Side-chain replacements in a minibinder against a putative nucleic-acid-binding protein

The surface that the binder covered, on a putative nucleic-acid-binding protein from Pleurocapsales, was a largely hydrophobic patch of helices bordered by loops and charged residues. The binder, a 63-residue miniprotein, lay against it with its second helix.

Target sequence: MIGLDTNVVVRYLTRDDETQWQKAVDLINQSESCFLCNVVLCEIFWVLKGKPYRYSQTEIMETLELMLQSPKFDFENRSIAYQAIAATKQGKADFADYLIGTVNHHHGATHTVTFDRKLKNVKRFTVLD

Starting binder sequence: SKEEIKKQLRILFERNSIELAKLEEIEKRLKSTGGSEREIRNVRMHITIFRQAVDYLDKKLKQ

The two are predicted to dock like this:
Amino acid sequence: MIGLDTNVVVRYLTRDDETQWQKAVDLINQSESCFLCNVVLCEIFWVLKGKPYRYSQTEIMETLELMLQSPKFDFENRSIAYQAIAATKQGKADFADYLIGTVNHHHGATHTVTFDRKLKNVKRFTVLD
Amino acid sequence: SKEEIKKQLRILFERNSIELAKLEEIEKRLKSTGGSEREIRNVRMHITIFRQAVDYLDKKLKQ
Repeated sequence: MIGLDTNVVVRYLTRDDETQWQKAVDLINQSESCFLCNVVLCEIFWVLKGKPYRYSQTEIMETLELMLQSPKFDFENRSIAYQAIAATKQGKADFADYLIGTVNHHHGATHTVTFDRKLKNVKRFTVLD
Repeated sequence: SKEEIKKQLRILFERNSIELAKLEEIEKRLKSTGGSEREIRNVRMHITIFRQAVDYLDKKLKQ
């Protein structure tokens, strides 16, 4: 099992550099499995949402779901990632916010405190006004 | 059992191959009807993921 950095995954997904895309595909095919940590998942979201890619939140969440379903990728916790994806689809905040809340709850936090008003009325978040 | 595991792998291979074929047809249609660059790129991301899964399952079935 090898770990993948965000840049490798972005080349693999976007194919915006044909040479580096082919290298990423070959590496993943040759490896038994590839590990993506939670930080990488958050960075994929930010990179794909931002310039020059400008993917929608829905498109990014669908892509992450497909990666979670693939036997080639491994993760810190699939259940946590799926829950964060589901929350992101239903909300207006960034994936990282929902991932933080889901991880905190998994470790026994009753709620997550935030200043981000986009998380007002989101279950298990409390906005500190 | 080995035979049950191979049966499950074959089912997954066939299912993923069907999805890949659907995505490849969608890509062809978008290119021929002037689909947006963004729509084409999104389908290509999914094709990459499914192609890799199909290739993996094919290798497992041949072992």

All structures and effects described here came from computation, with none measured in the laboratory. Each step made replacements in the running best and was judged against it.

Step 1. Arg41Phe + Gln52Tyr changed the binder's second helix. Arg41 had hydrogen-bonded to the target's Tyr55 and Tyr53 backbone, and Gln52 had touched target Ile28 and Lys72. The result was a large predicted loss. The variant could not be placed reliably on the target, leaving no contacts to explain why.

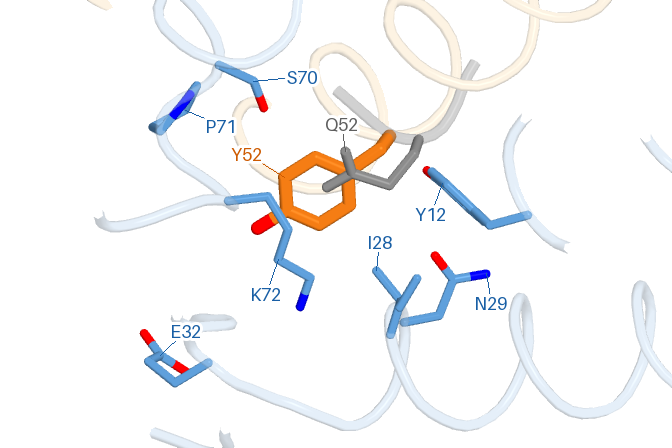
Gln52Tyr is shown near target Ile28 and Lys72, with the old side chain gray, the new one orange and target residues blue. Dashes in these pictures mark polar contacts in a single prediction; the text follows the consensus of the predictions, so the two can differ.

Step 2. Arg41Lys + Asn42Phe replaced the same arginine and its neighbor, which had rested against target Tyr55 and Glu59. Predicted binding was greatly improved, and this became the running best. Lys41 only grazed target Asp16 and Tyr55, while Phe42 kept the asparagine's partners. Binder Met45, Ile49 and Gln52 gained contacts with target Thr63, Met67 and the Val25 backbone, respectively. An aromatic ring may cover the target's Tyr55 better, though neither replacement was tested alone.

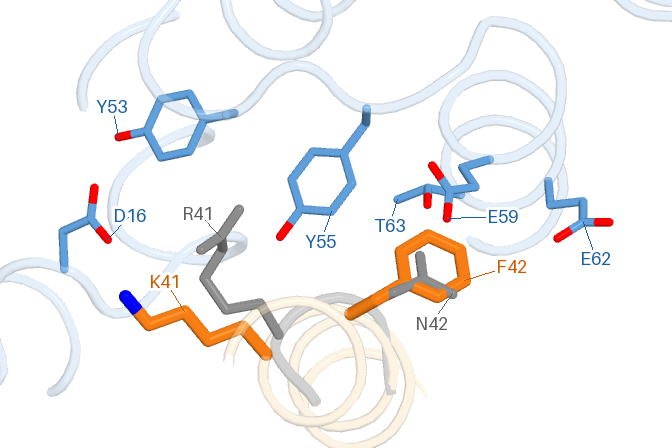
Arg41Lys + Asn42Phe is shown with target Asp16, Tyr55 and Glu59.

Step 3. Lys6Met + Leu57Tyr altered a first-helix lysine with no steady target contact and a leucine beside target Pro71. The calculation favored the pair, which was carried forward. Met6 found no lasting partner, and Tyr57 lay against the same proline. Aromatic rings often stack well on proline, a plausible reason, although Met6 may have contributed indirectly.

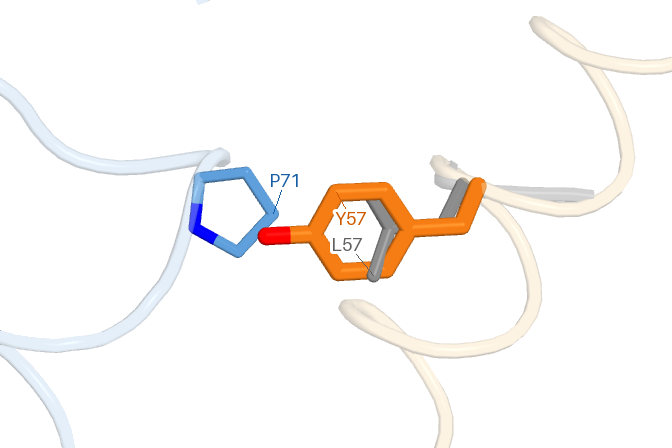
Leu57Tyr is shown beside target Pro71.

Step 4. Ala53Leu + Asp55Pro replaced an alanine touching target Pro71 and an aspartate without a regular partner. Predicted binding was reduced. Leu53 reached target Ser70 as well as Pro71, and Pro55 engaged nothing. Proline lacks the backbone hydrogen that a helix needs, so it may have distorted the binder.

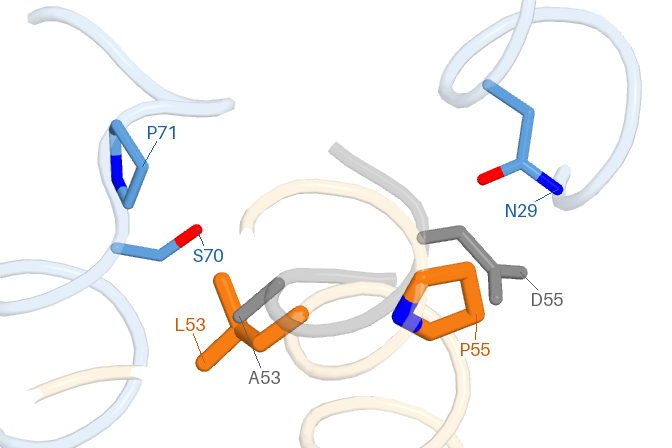
Ala53Leu + Asp55Pro appears with target Asn29, Ser70 and Pro71.

Step 5. Phe50Leu + Tyr57Glu exchanged rings that had lain on target Leu66 and Pro71, respectively. This was predicted to be damaging. Both contacts persisted and binder His46 reached target Glu62, but binder Ala53 lost target Pro71. The smaller leucine and charged glutamate probably covered these nonpolar residues less well.

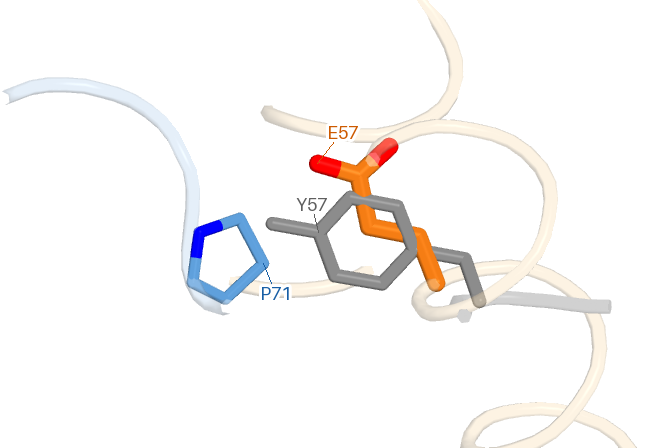
Tyr57Glu is drawn next to target Pro71.

Step 6. Thr48Tyr + Ile49Met changed the center of the interface, where Thr48 had touched target Tyr12 and Trp21, and Ile49 target Tyr12, Leu13 and Leu66. The calculation strongly disfavored it. No dependable bound arrangement emerged, so crowding by the bulky tyrosine remained a conjecture.

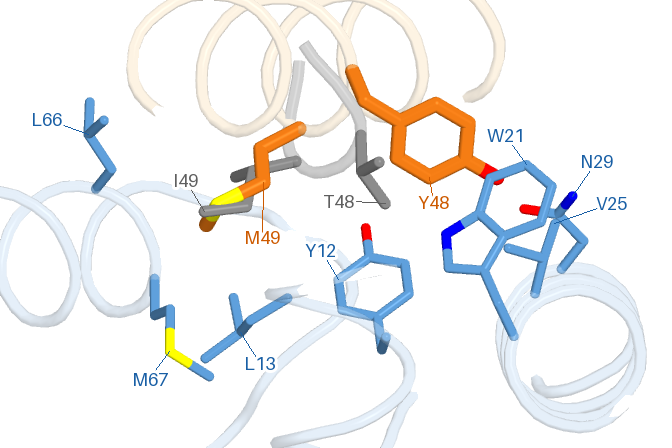
Thr48Tyr + Ile49Met is shown among target Tyr12, Leu13, Trp21 and Leu66.

Step 7. Arg38Leu + Lys41Arg altered one end of the interface. Arg38 had formed a salt bridge with target Glu59, hydrogen-bonded to the target's Arg54 backbone and leaned on its Tyr55, while Lys41 had brushed target Asp16 and Tyr55. A large predicted loss followed. The binder shifted, with Leu38 against target Leu13, Tyr55 and Thr63, and Arg41 bonded to that leucine's backbone. Losing the polar anchor at position 38 may have let it move.

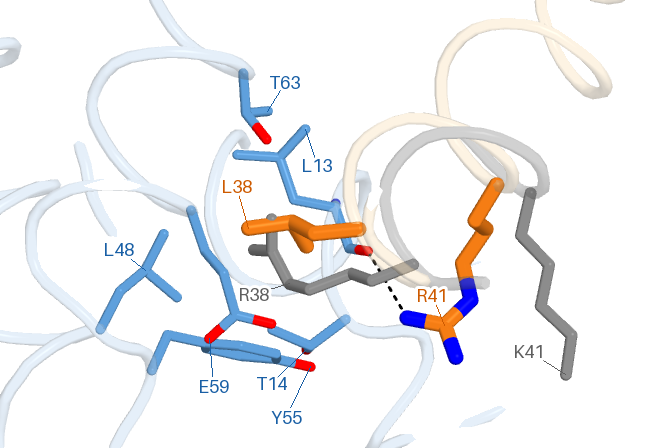
Arg38Leu + Lys41Arg appears with target Leu13, Tyr55 and Thr63, with the old binder laid onto the new pose.

Step 8. Met45Arg + Phe50Ala replaced a methionine nestled among target Leu13, Tyr55 and Thr63, and the ring on target Leu66. Predicted binding was sharply reduced. Arg45 kept those partners and hydrogen-bonded to the tyrosine, but Ala50 made no steady contact. Binder Phe42 also lost target Tyr55, and binder His46 lost target Thr63. Both a charge in nonpolar surroundings and an uncovered leucine could have been costly.

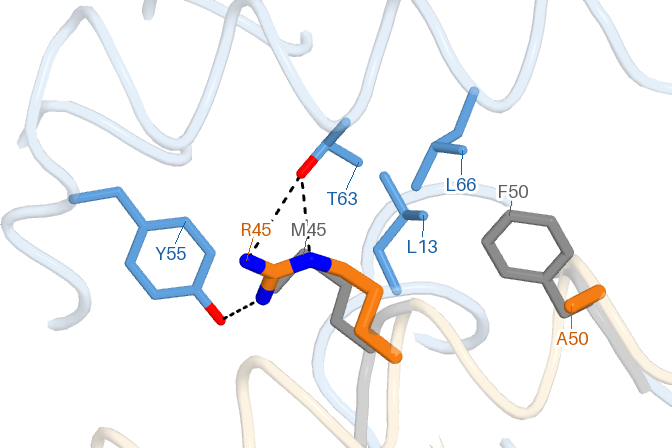
Met45Arg + Phe50Ala is drawn with target Leu13, Tyr55, Thr63 and Leu66.

Step 9. Thr48Val + Gln52Gly changed the threonine beside target Tyr12 and Trp21, and a glutamine that by now touched target Ile28 and hydrogen-bonded to target Tyr12, Asn29 and the Val25 backbone. The pair was predicted to be advantageous and became the running best. Val48 met target Tyr12 and Leu13, its backbone hydrogen-bonding to the tyrosine, while Gly52 made only glancing contacts. Binder Lys59 gained a bond to the target's Asn29 backbone, although binder Met45 and Ile49 lost target Thr63 and Tyr12, respectively. A compact nonpolar residue, with less bulk one turn away, may have seated the helix better.

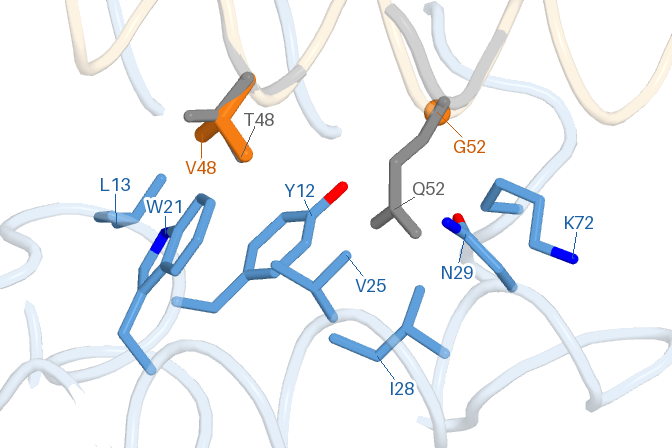
Thr48Val + Gln52Gly is shown with target Tyr12, Leu13, Trp21 and Asn29.

Step 10. Arg38Lys + Lys62Ala replaced the arginine engaging target Arg54, Tyr55 and Glu59, and a lysine with no lasting contact. Predicted binding was essentially unchanged, so the running best stayed. Lys38 kept the backbone bond and tyrosine contact without the salt bridge, suggesting that the bridge was dispensable. Ala62 remained unengaged.

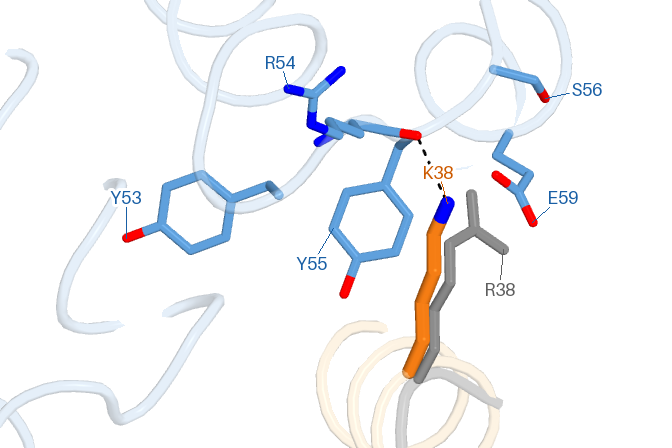
Arg38Lys appears with target Arg54, Tyr55 and Glu59.

Step 11. Arg38Lys + Arg44Ala changed that same arginine and another that had no steady target partner. This was predicted to be tolerated, with no clear gain, and was not kept. Lys38 behaved as before and Ala44 made no regular contact, again implying that lysine could serve at position 38.

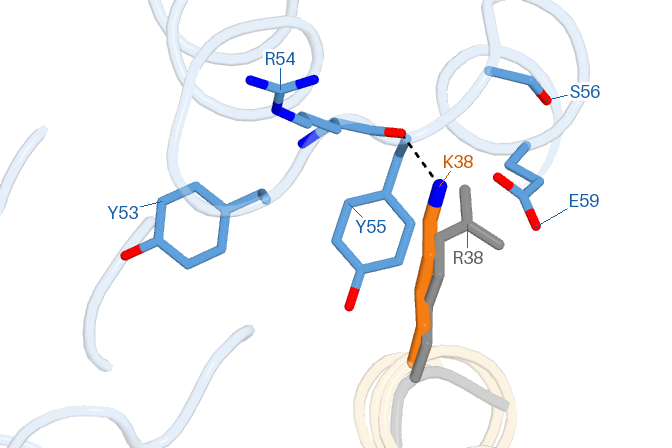
Arg38Lys is drawn near target Tyr53, Arg54, Tyr55 and Glu59.

Step 12. Phe42Trp + Ile49Met replaced the ring against target Tyr55 and Glu59, and the isoleucine among target Leu13, Leu66 and Met67. The predicted loss was large, and the binder's placement became uncertain. Ile49Met also featured in step 6, hinting that isoleucine's branched shape mattered, but each time it came with a bulkier residue elsewhere.

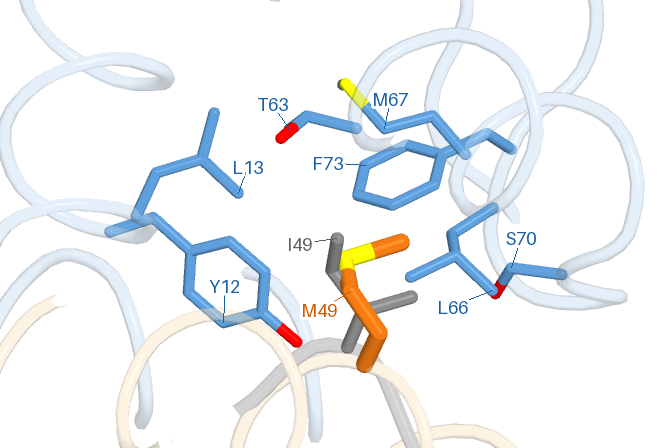
Ile49Met is shown among target Leu13, Leu66 and Met67.

Step 13. Arg38Leu + Met45Leu changed the arginine at target Arg54, Tyr55 and Glu59, and the methionine on target Leu13 and Tyr55. It was predicted to be very damaging. The binder sat differently, with Leu38 on target Leu13, Tyr55 and Thr63, and Leu45 on target Tyr12, Trp21 and Val25. The resemblance to step 7 suggested that Leu38 was drawn toward the hydrophobic patch.

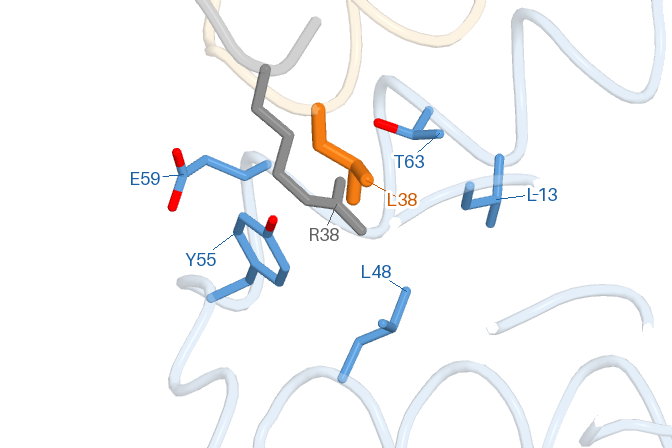
Arg38Leu appears with target Leu13, Tyr55 and Thr63, with the old binder superimposed on the new pose.

Step 14. Ala53Leu + Asp55Tyr replaced the alanine on target Pro71 and an aspartate that now skimmed target Asn29. The calculation disfavored the pair. Leu53 added target Ser70 and Tyr55 rested on target Asn29, but binder Lys59 lost its bond to that asparagine's backbone. Since step 4 shared Leu53, its bulk may have hindered seating in both.

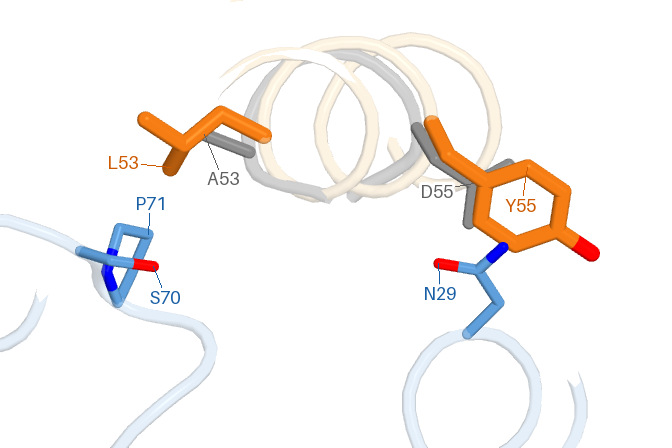
Ala53Leu + Asp55Tyr is drawn with target Asn29, Ser70 and Pro71.

Step 15. Val48Met + Gly52Asp altered the valine on target Tyr12 and Leu13, and the glycine lightly touching target Tyr12, Asn29 and Lys72. Predicted binding was greatly reduced. Met48 traded target Leu13 for Trp21 and Val25, Asp52 hydrogen-bonded to target Tyr12, and binder Lys59 again lost its bond. Despite their new contacts, the larger side chains may have propped the helix away.

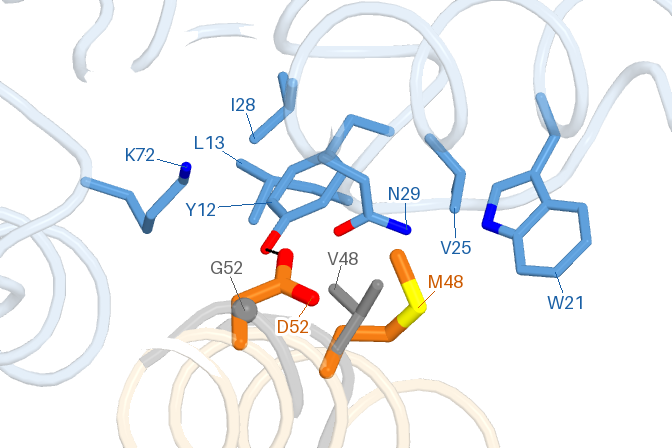
Val48Met + Gly52Asp is shown with target Tyr12, Trp21, Val25 and Asn29.

Step 16. Arg38Glu + His46Arg reversed the charge facing target Glu59 and replaced a histidine that had hydrogen-bonded to target Thr63 and touched target Leu66. The outcome was a predicted loss. Glu38 had no steady contact, and Arg46 kept only the leucine. Charge repulsion and the missing hydrogen bonds were both likely contributors.

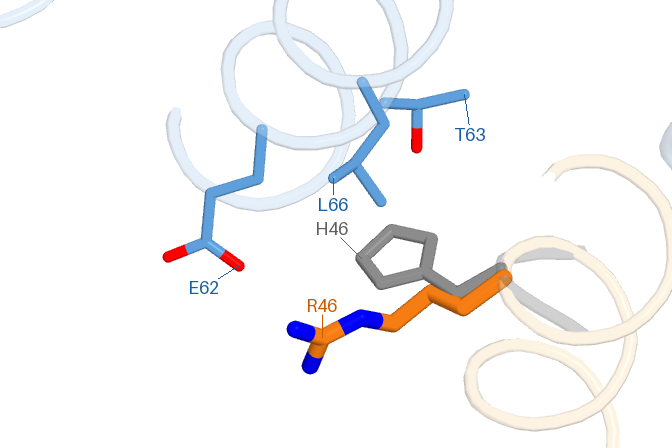
His46Arg appears beside target Glu62, Thr63 and Leu66.

Step 17. Met45Ala + Val48Phe changed two residues that shared target Leu13 and also touched target Tyr55 and Tyr12, respectively. The pair was heavily disfavored by the calculation. No trustworthy complex was obtained, so a cavity at position 45 and crowding at 48 were only possibilities.

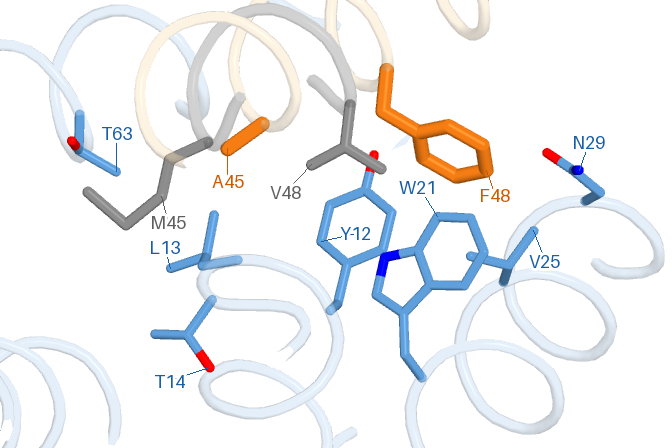
Met45Ala + Val48Phe is drawn with target Tyr12, Leu13 and Trp21.

Step 18. Val48Leu + Ile49Ser replaced the valine against target Tyr12 and Leu13, and the isoleucine against target Leu13, Leu66 and Met67. There was a severe predicted loss. The binder's position was unresolved, but a small polar serine would be expected to cover that hydrophobic cluster poorly.

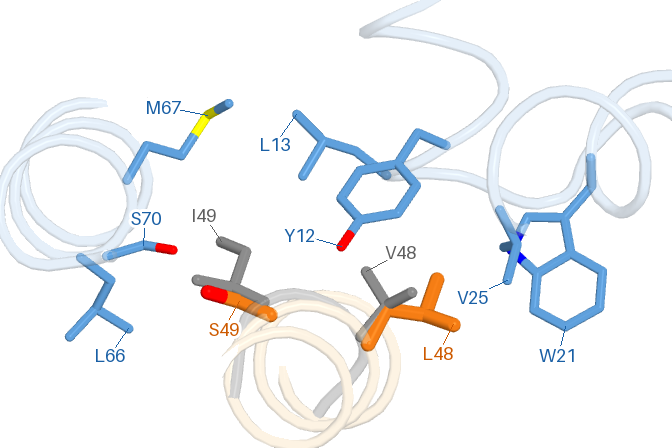
Val48Leu + Ile49Ser appears with target Tyr12, Leu13, Leu66 and Met67, with the variant laid onto the earlier design's pose.

Step 19. Val48Asn + Tyr57Phe changed the same valine and the tyrosine on target Pro71. Predicted binding was much reduced. Asn48 hydrogen-bonded to target Tyr12 but lacked valine's nonpolar contacts. Phe57 stayed on the proline, while binder Lys60 lost its salt bridge to target Glu32. Polarity at position 48 was a likely cause, though the missing tyrosine hydroxyl could also have mattered.

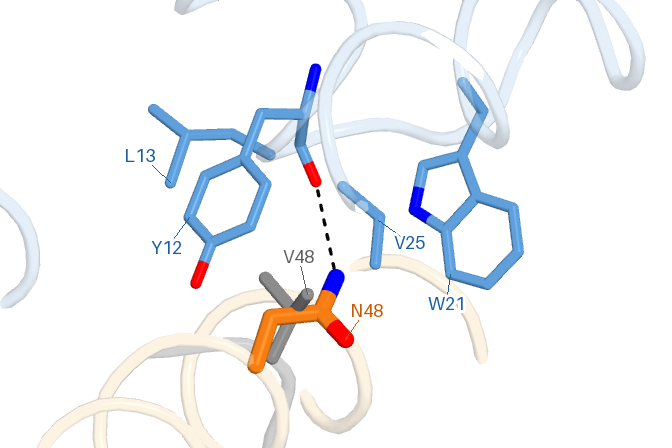
Val48Asn is shown with target Tyr12, Leu13, Trp21 and Val25.

The overall best was the design from step 9, carrying Lys6Met + Arg41Lys + Asn42Phe + Thr48Val + Gln52Gly + Leu57Tyr. It showed a large predicted gain over the start, and its interface was modelled with confidence.

Final binder sequence: SKEEIMKQLRILFERNSIELAKLEEIEKRLKSTGGSEREIKFVRMHIVIFRGAVDYYDKKLKQ

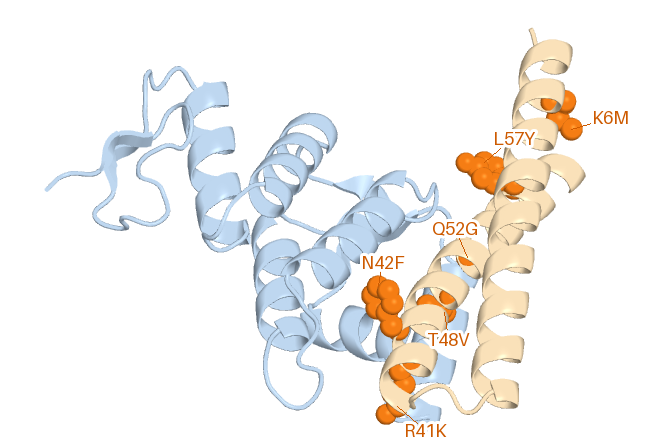
The final complex is shown with the target pale blue, the binder pale orange and the side chains that differ from the start as orange spheres.

For this target, the predictions favored a helix with a closely fitted nonpolar center: binder Met45, Val48, Ile49 and Phe50 over target Tyr12, Leu13, Tyr55, Leu66 and Met67. Aromatic rings flanked it, binder Phe42 on target Tyr55 and binder Tyr57 on target Pro71, and small residues occupied binder positions 52 and 53. Position 38 suited a long positive side chain, arginine or lysine, that reached the target's Arg54 backbone, and binder His46 supplied a hydrogen bond to target Thr63. Binder Tyr56, Lys59 and Lys60, which were never varied, met target Pro71 and Lys72, Asn29, and Glu32, respectively.

The predictions disfavored variants with leucine or glutamate at binder position 38, larger or polar residues at 48, added bulk at 52 or 53, proline within the helix, or the tested departures from Met45, His46, Ile49 and Phe50. Because replacements came in pairs, these preferences for single positions remain inferences. Overall, the calculation appeared to favor side chains that kept the whole helix seated over those that merely added a local contact.